Variants of a minibinder against a bacterial O-methyltransferase

Target, a bacterial O-methyltransferase: MKWSTCGEKVDEYITDKLIPKDDVLEQTLTHNKQAGLPEIDVSPAQGKMLYLLAKTKNAKRILEIGTLGGYSTIWLARALEEDGELITLEVVSHHVQIAQQNISRAGLSERVSILEGKALDTLSQLKREGCASIRFHFH

Starting binder: SEEEDRRMLRENKEILRLAIDLMDQNGPEFEVKKFAPPSHIPDLAEVARENGKVLTRIGPTLIAVTWDPQ

Every structure and every effect on binding described here came from computation, not from experiment.

Variant 1. Predicted affinity after Q25→M stood about level with that of the parent (the best design so far, here the starting binder). On the binder's first helix, methionine rested against target K127, which glutamine had only grazed. The closer contact brought no clear benefit, and the edit was not kept.

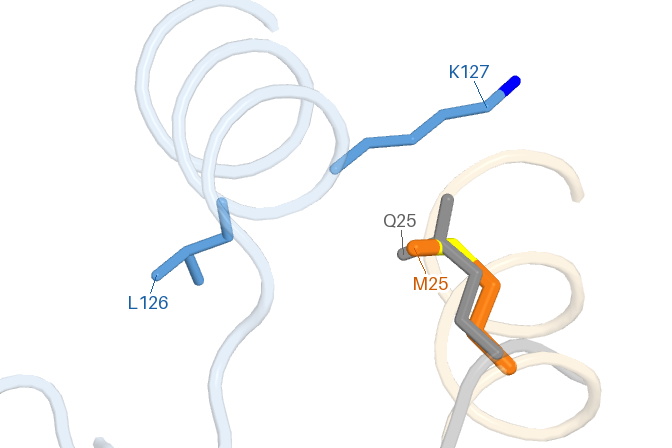
Q25→M beside target L126 and K127, with the old side chain gray, the new one orange and target residues blue. These views use one predicted model apiece and draw its polar contacts as dashes; the description keeps to bonds found in a majority of the models.

Variant 2. I15→F was flagged for a large predicted loss of affinity. From the first helix, isoleucine had reached target I65, A119, L120 and L123. Phenylalanine lost I65, and binder F35 left target G66, although binder K33 gained polar contacts with target E64 and S72. The ring was probably too bulky for this hydrophobic site.

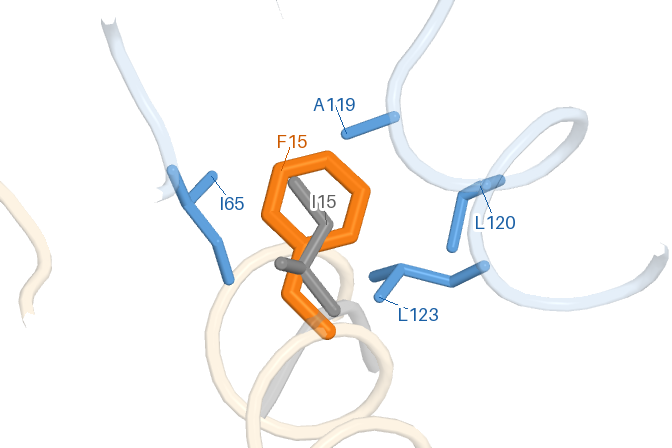
I15→F among target I65, A119, L120 and L123.

Variant 3. As modelled, F35→W was a non-event for binding. On the binder's first strand, tryptophan traded contact with target G66 for packing against I40 and a backbone hydrogen bond with I65. Either aromatic ring appeared acceptable beside these target loops.

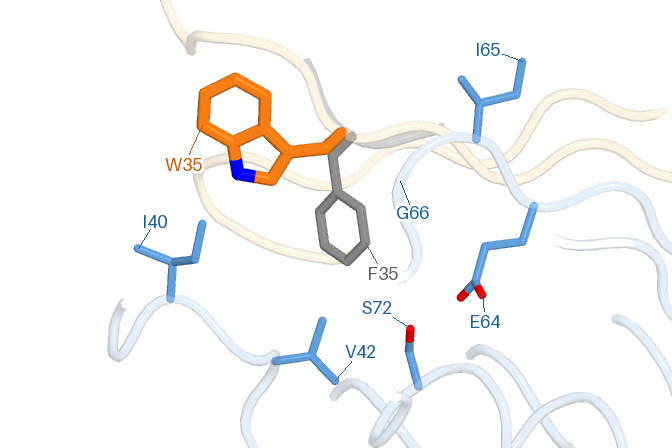
F35→W with target I40, V42, E64, I65, G66 and S72.

Variant 4. Binding under F30→E was predicted to be severely impaired. Phenylalanine on the first strand had lain against target R61, L63 and C131, whereas the variant could not be placed reliably. A charge near L63 and C131 may have been costly despite the neighbouring arginine.

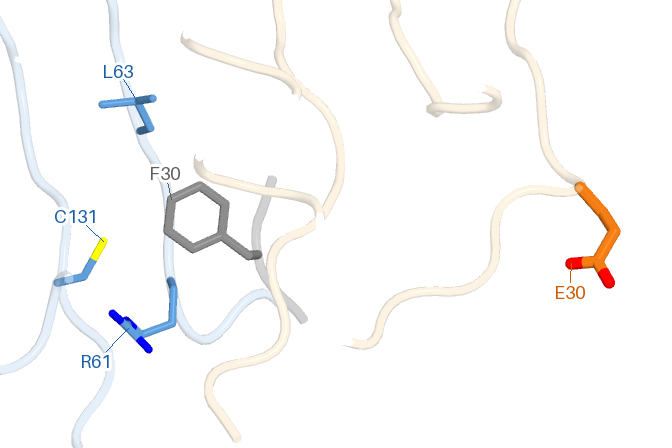
F30→E laid onto the parent's pose, with target R61, L63 and C131.

Variant 5. Computed affinity after L18→F fell below the parent's. This helix position kept target L120 and L123 and added K127, while binder N26 reached target R61. The added contacts did not explain the loss, though a rigid ring may have fitted the target helix less well than leucine.

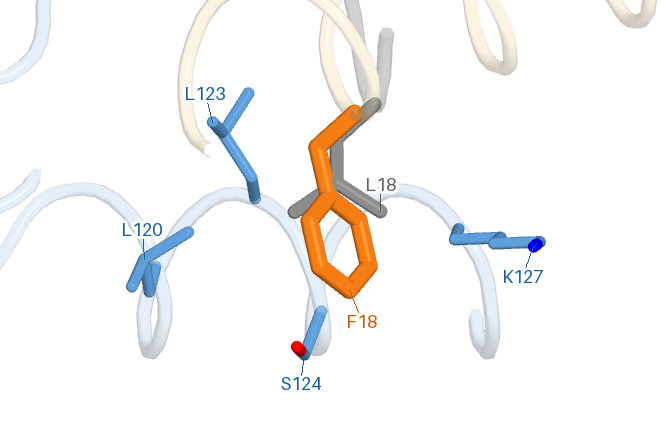
L18→F against target L120, L123, S124 and K127.

Variant 6. F30→T registered as a predicted affinity gain and became the parent. Threonine kept target R61 but gave up L63 and C131. Nearby, binder E29 gained a backbone hydrogen bond with target K60, binder E31 met target A54, and binder K33 formed a salt bridge with target E64. Small, uncharged and strand-favoring, threonine may have let the strand settle in a way that neither phenylalanine nor glutamate allowed.

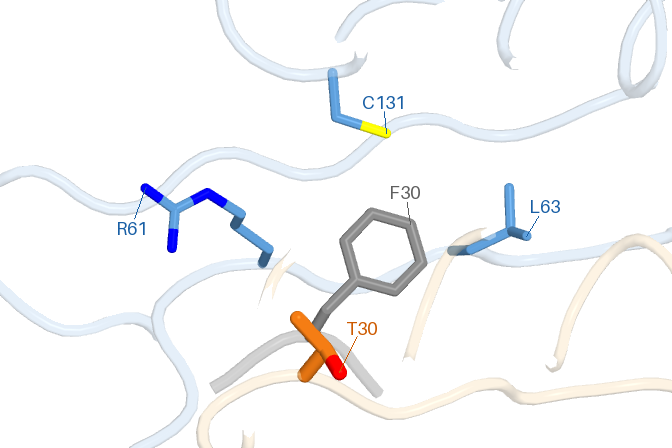
F30→T beside target R61, L63 and C131.

Variant 7. By the calculation, L22→I was a gain for binding, and it was carried forward alongside T30. Isoleucine on the first helix retained target L126 and K127 and added L63 and L123, while binder Q25 settled against target K127. Branching closer to the backbone seemed to suit the space between the target's strand and helix.

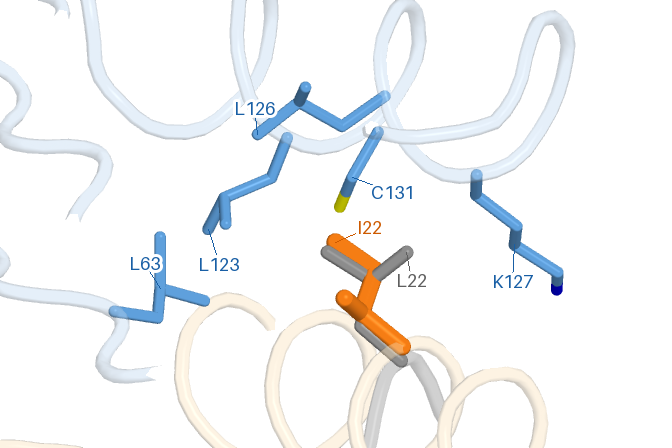
L22→I among target L63, L123, L126, K127 and C131.

Variant 8. Modelled binding under D68→P was essentially preserved. Aspartate in this binder loop had no stable partner on the target. Proline brushed target K57, and binder W67 gained a backbone hydrogen bond to that lysine. These peripheral contacts apparently mattered little, and the parent stayed unchanged.

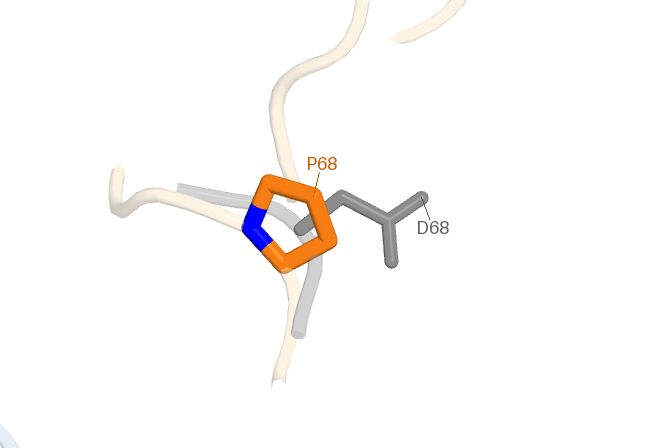
D68→P, with no target residue near enough to draw.

Variant 9. Expected affinity after K34→I roughly matched the parent's. Both side chains leaned on target I65 from the first strand, suggesting that the hydrocarbon part of lysine already supplied the useful packing.

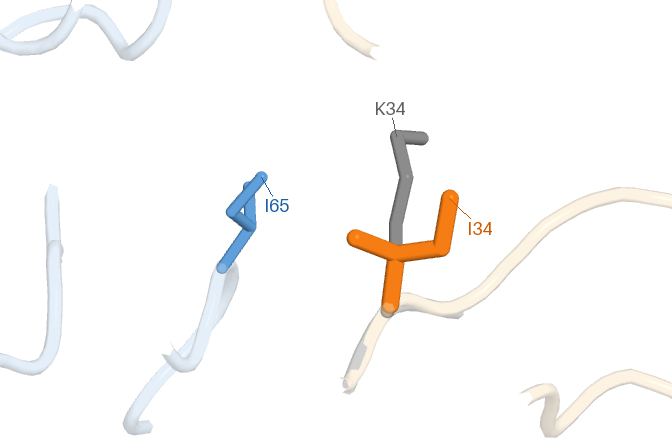
K34→I beside target I65.

Variant 10. F35→K was flagged for a steep drop in predicted affinity. In the current parent, phenylalanine sat against target V42, and no dependable pose emerged with lysine. Since tryptophan had been tolerated earlier, this strand position probably needed a broad nonpolar surface, which a flexible, charged side chain could not provide.

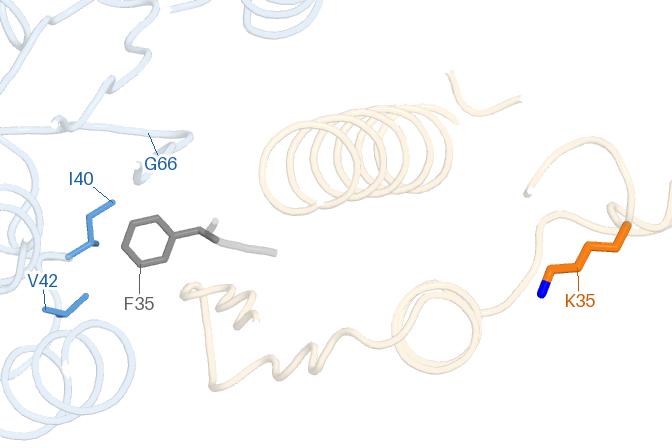
F35→K laid onto the parent's pose, with target I40, V42 and G66.

Variant 11. In the prediction, V54→E made little difference to binding. Valine on the second strand had no lasting target contact, and glutamate only skimmed target K57. The opposite charges formed no salt bridge.

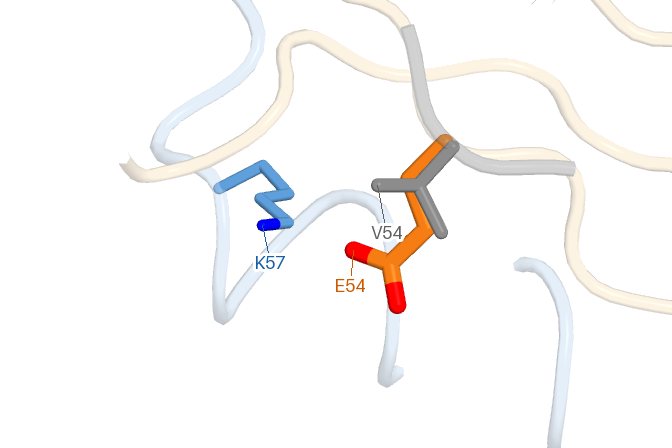
V54→E near target K57.

Variant 12. Binding under E31→Q was predicted to hold about steady. Glutamine preserved the first strand's backbone hydrogen bonds with target R61 and L63, stayed against A54, and exchanged I62 for A59. Binder E29 also reached target N58. The negative charge at position 31 therefore seemed dispensable.

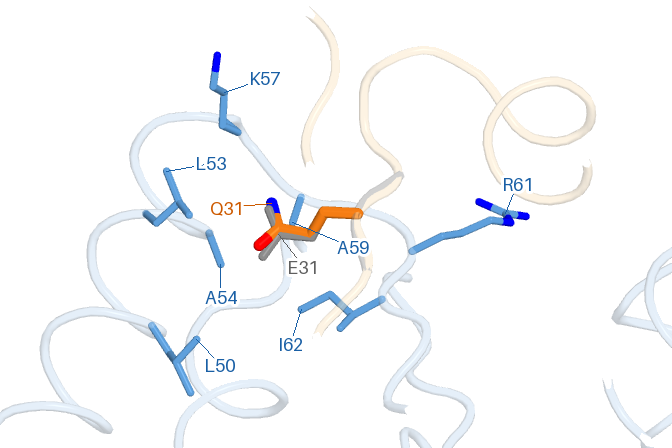
E31→Q with target L50, L53, A54, K57, A59, R61 and I62.

Variant 13. Predicted affinity after L18→E stood below that of the parent. Glutamate kept target L123 and formed a salt bridge with K127, but let go of L120. Along the same helix, binder E11 lost target L120 and binder Q25 lost target K127. The new ion pair apparently could not make up for the lost packing.

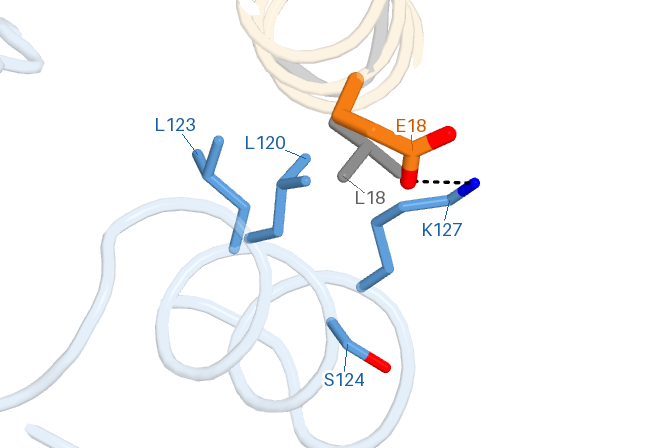
L18→E against target L120, L123, S124 and K127.

Variant 14. L62→F registered as roughly neutral for computed affinity. On the third strand, phenylalanine kept target V42 and exchanged L50 for D41. Binder F35 lost target V42, and binder K33 lost its hydrogen bond to the backbone of target G66. The ring's own packing may have offset what it displaced.

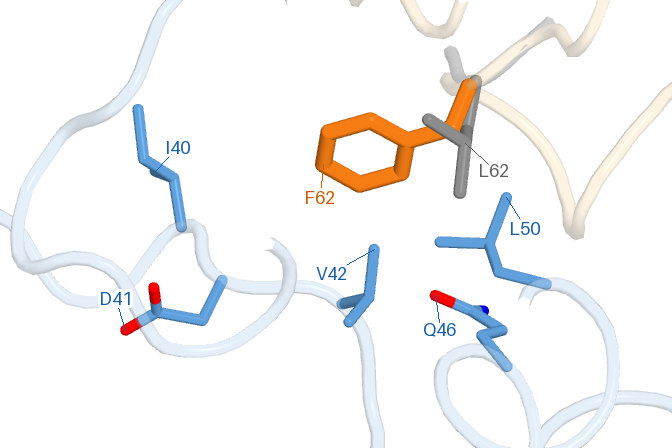
L62→F with target I40, D41, V42, Q46 and L50.

Variant 15. As modelled, I58→E was a major loss for binding. Isoleucine on the second strand had covered Q46, M49 and L50 on a target helix. The variant's placement was uncertain, but burying a carboxylate against this largely nonpolar patch would plausibly be unfavorable.

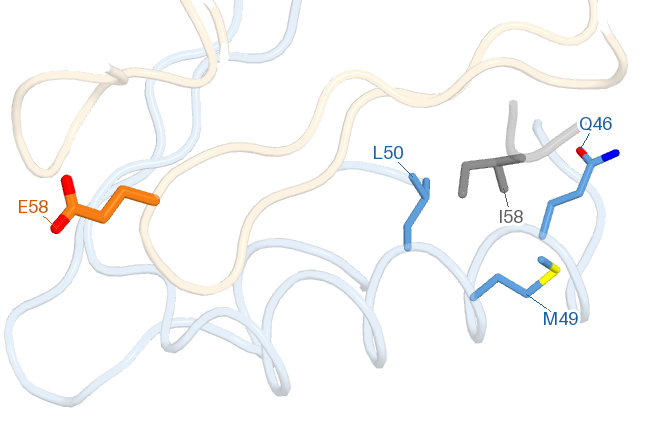
I58→E laid onto the parent's pose, with target Q46, M49 and L50.

Variant 16. Predicted binding under K34→L was about unchanged. Leucine contacted target I65 just as lysine and isoleucine had, again suggesting that extra hydrophobicity offered little at this strand position.

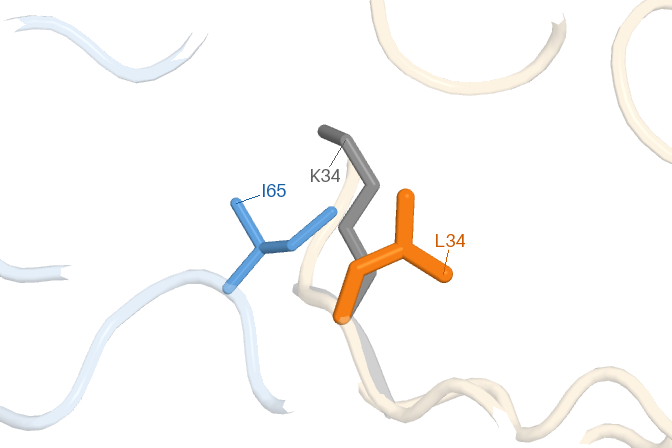
K34→L beside target I65.

Variant 17. Computed affinity after I58→V stayed close to the parent's. Although one carbon smaller, valine still reached target Q46, M49 and L50. Taken with the glutamate variant, this suggested that nonpolar character mattered more here than exact size.

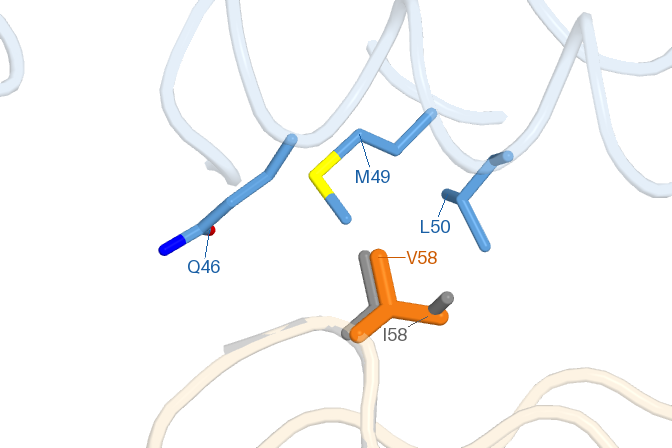
I58→V against target Q46, M49 and L50.

Variant 18. E31→K was flagged for a predicted affinity loss. The backbone hydrogen bonds with target R61 and L63 survived, but lysine left A54 and I62 to lie against target K57 and hydrogen-bond to its backbone. Binder T66 lost its own contact with that residue. Given that neutral glutamine was tolerated, a positive charge near target K57 and R61 may have been the problem.

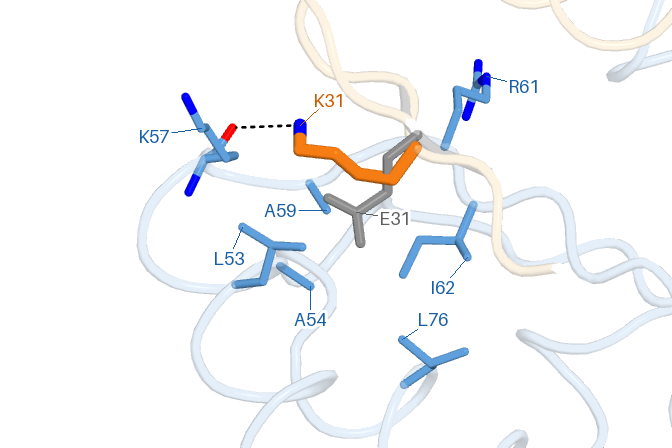
E31→K with target L53, A54, K57, A59, R61, I62 and L76.

Variant 19. By the calculation, A19→Q was a heavy loss for binding. Alanine on the first helix had only lightly touched target L63, I65 and L123. Glutamine pressed against them and binder L62 gained target Q46, but binder I15 lost target I65, A119 and L123. The longer, polar side chain probably crowded this hydrophobic site and pushed I15 out.

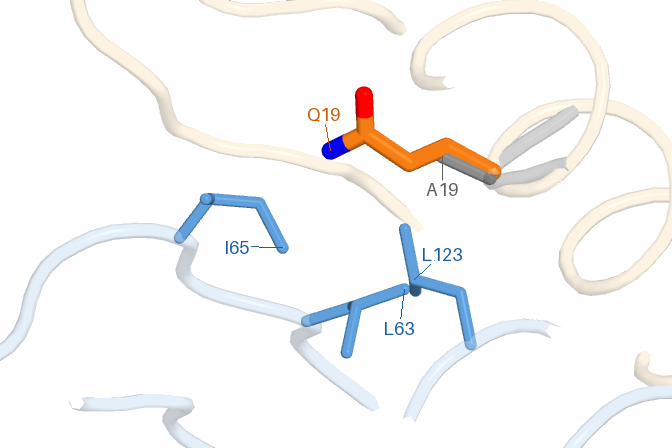
A19→Q among target L63, I65 and L123.

The best design overall carried F30→T + L22→I and was predicted to bind far better than the starting binder.

Final binder: SEEEDRRMLRENKEILRLAIDIMDQNGPETEVKKFAPPSHIPDLAEVARENGKVLTRIGPTLIAVTWDPQ

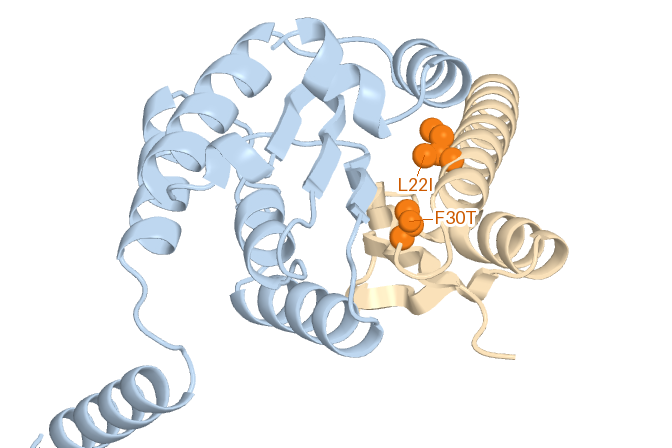
The whole final complex, with the target pale blue, the binder pale orange and the side chains that differ from the start as orange spheres.

The predictions favored a binder helix fitted closely against target L63, I65 and the helical stretch from A119 to K127. This called for aliphatic side chains at binder I15, L18 and I22 and a small one at A19, with binder D21 forming a salt bridge to target K127.

They also favored backbone pairing of binder E29, E31 and K33 along target K60 to I65, supported by a salt bridge from binder K33 to target E64. On that binder strand, threonine did best at 30, glutamate or glutamine served at 31, and either aromatic tested served at 35, while 34 was permissive. Binder position 58 needed a nonpolar side chain, isoleucine or valine, against target M49 and L50.

The binder changes to avoid, according to the predictions, were phenylalanine at 15 or 18, glutamine at 19, glutamate at 18, 30 or 58, and lysine at 31 or 35. Suitable size and charge appeared to matter more than simply adding contacts.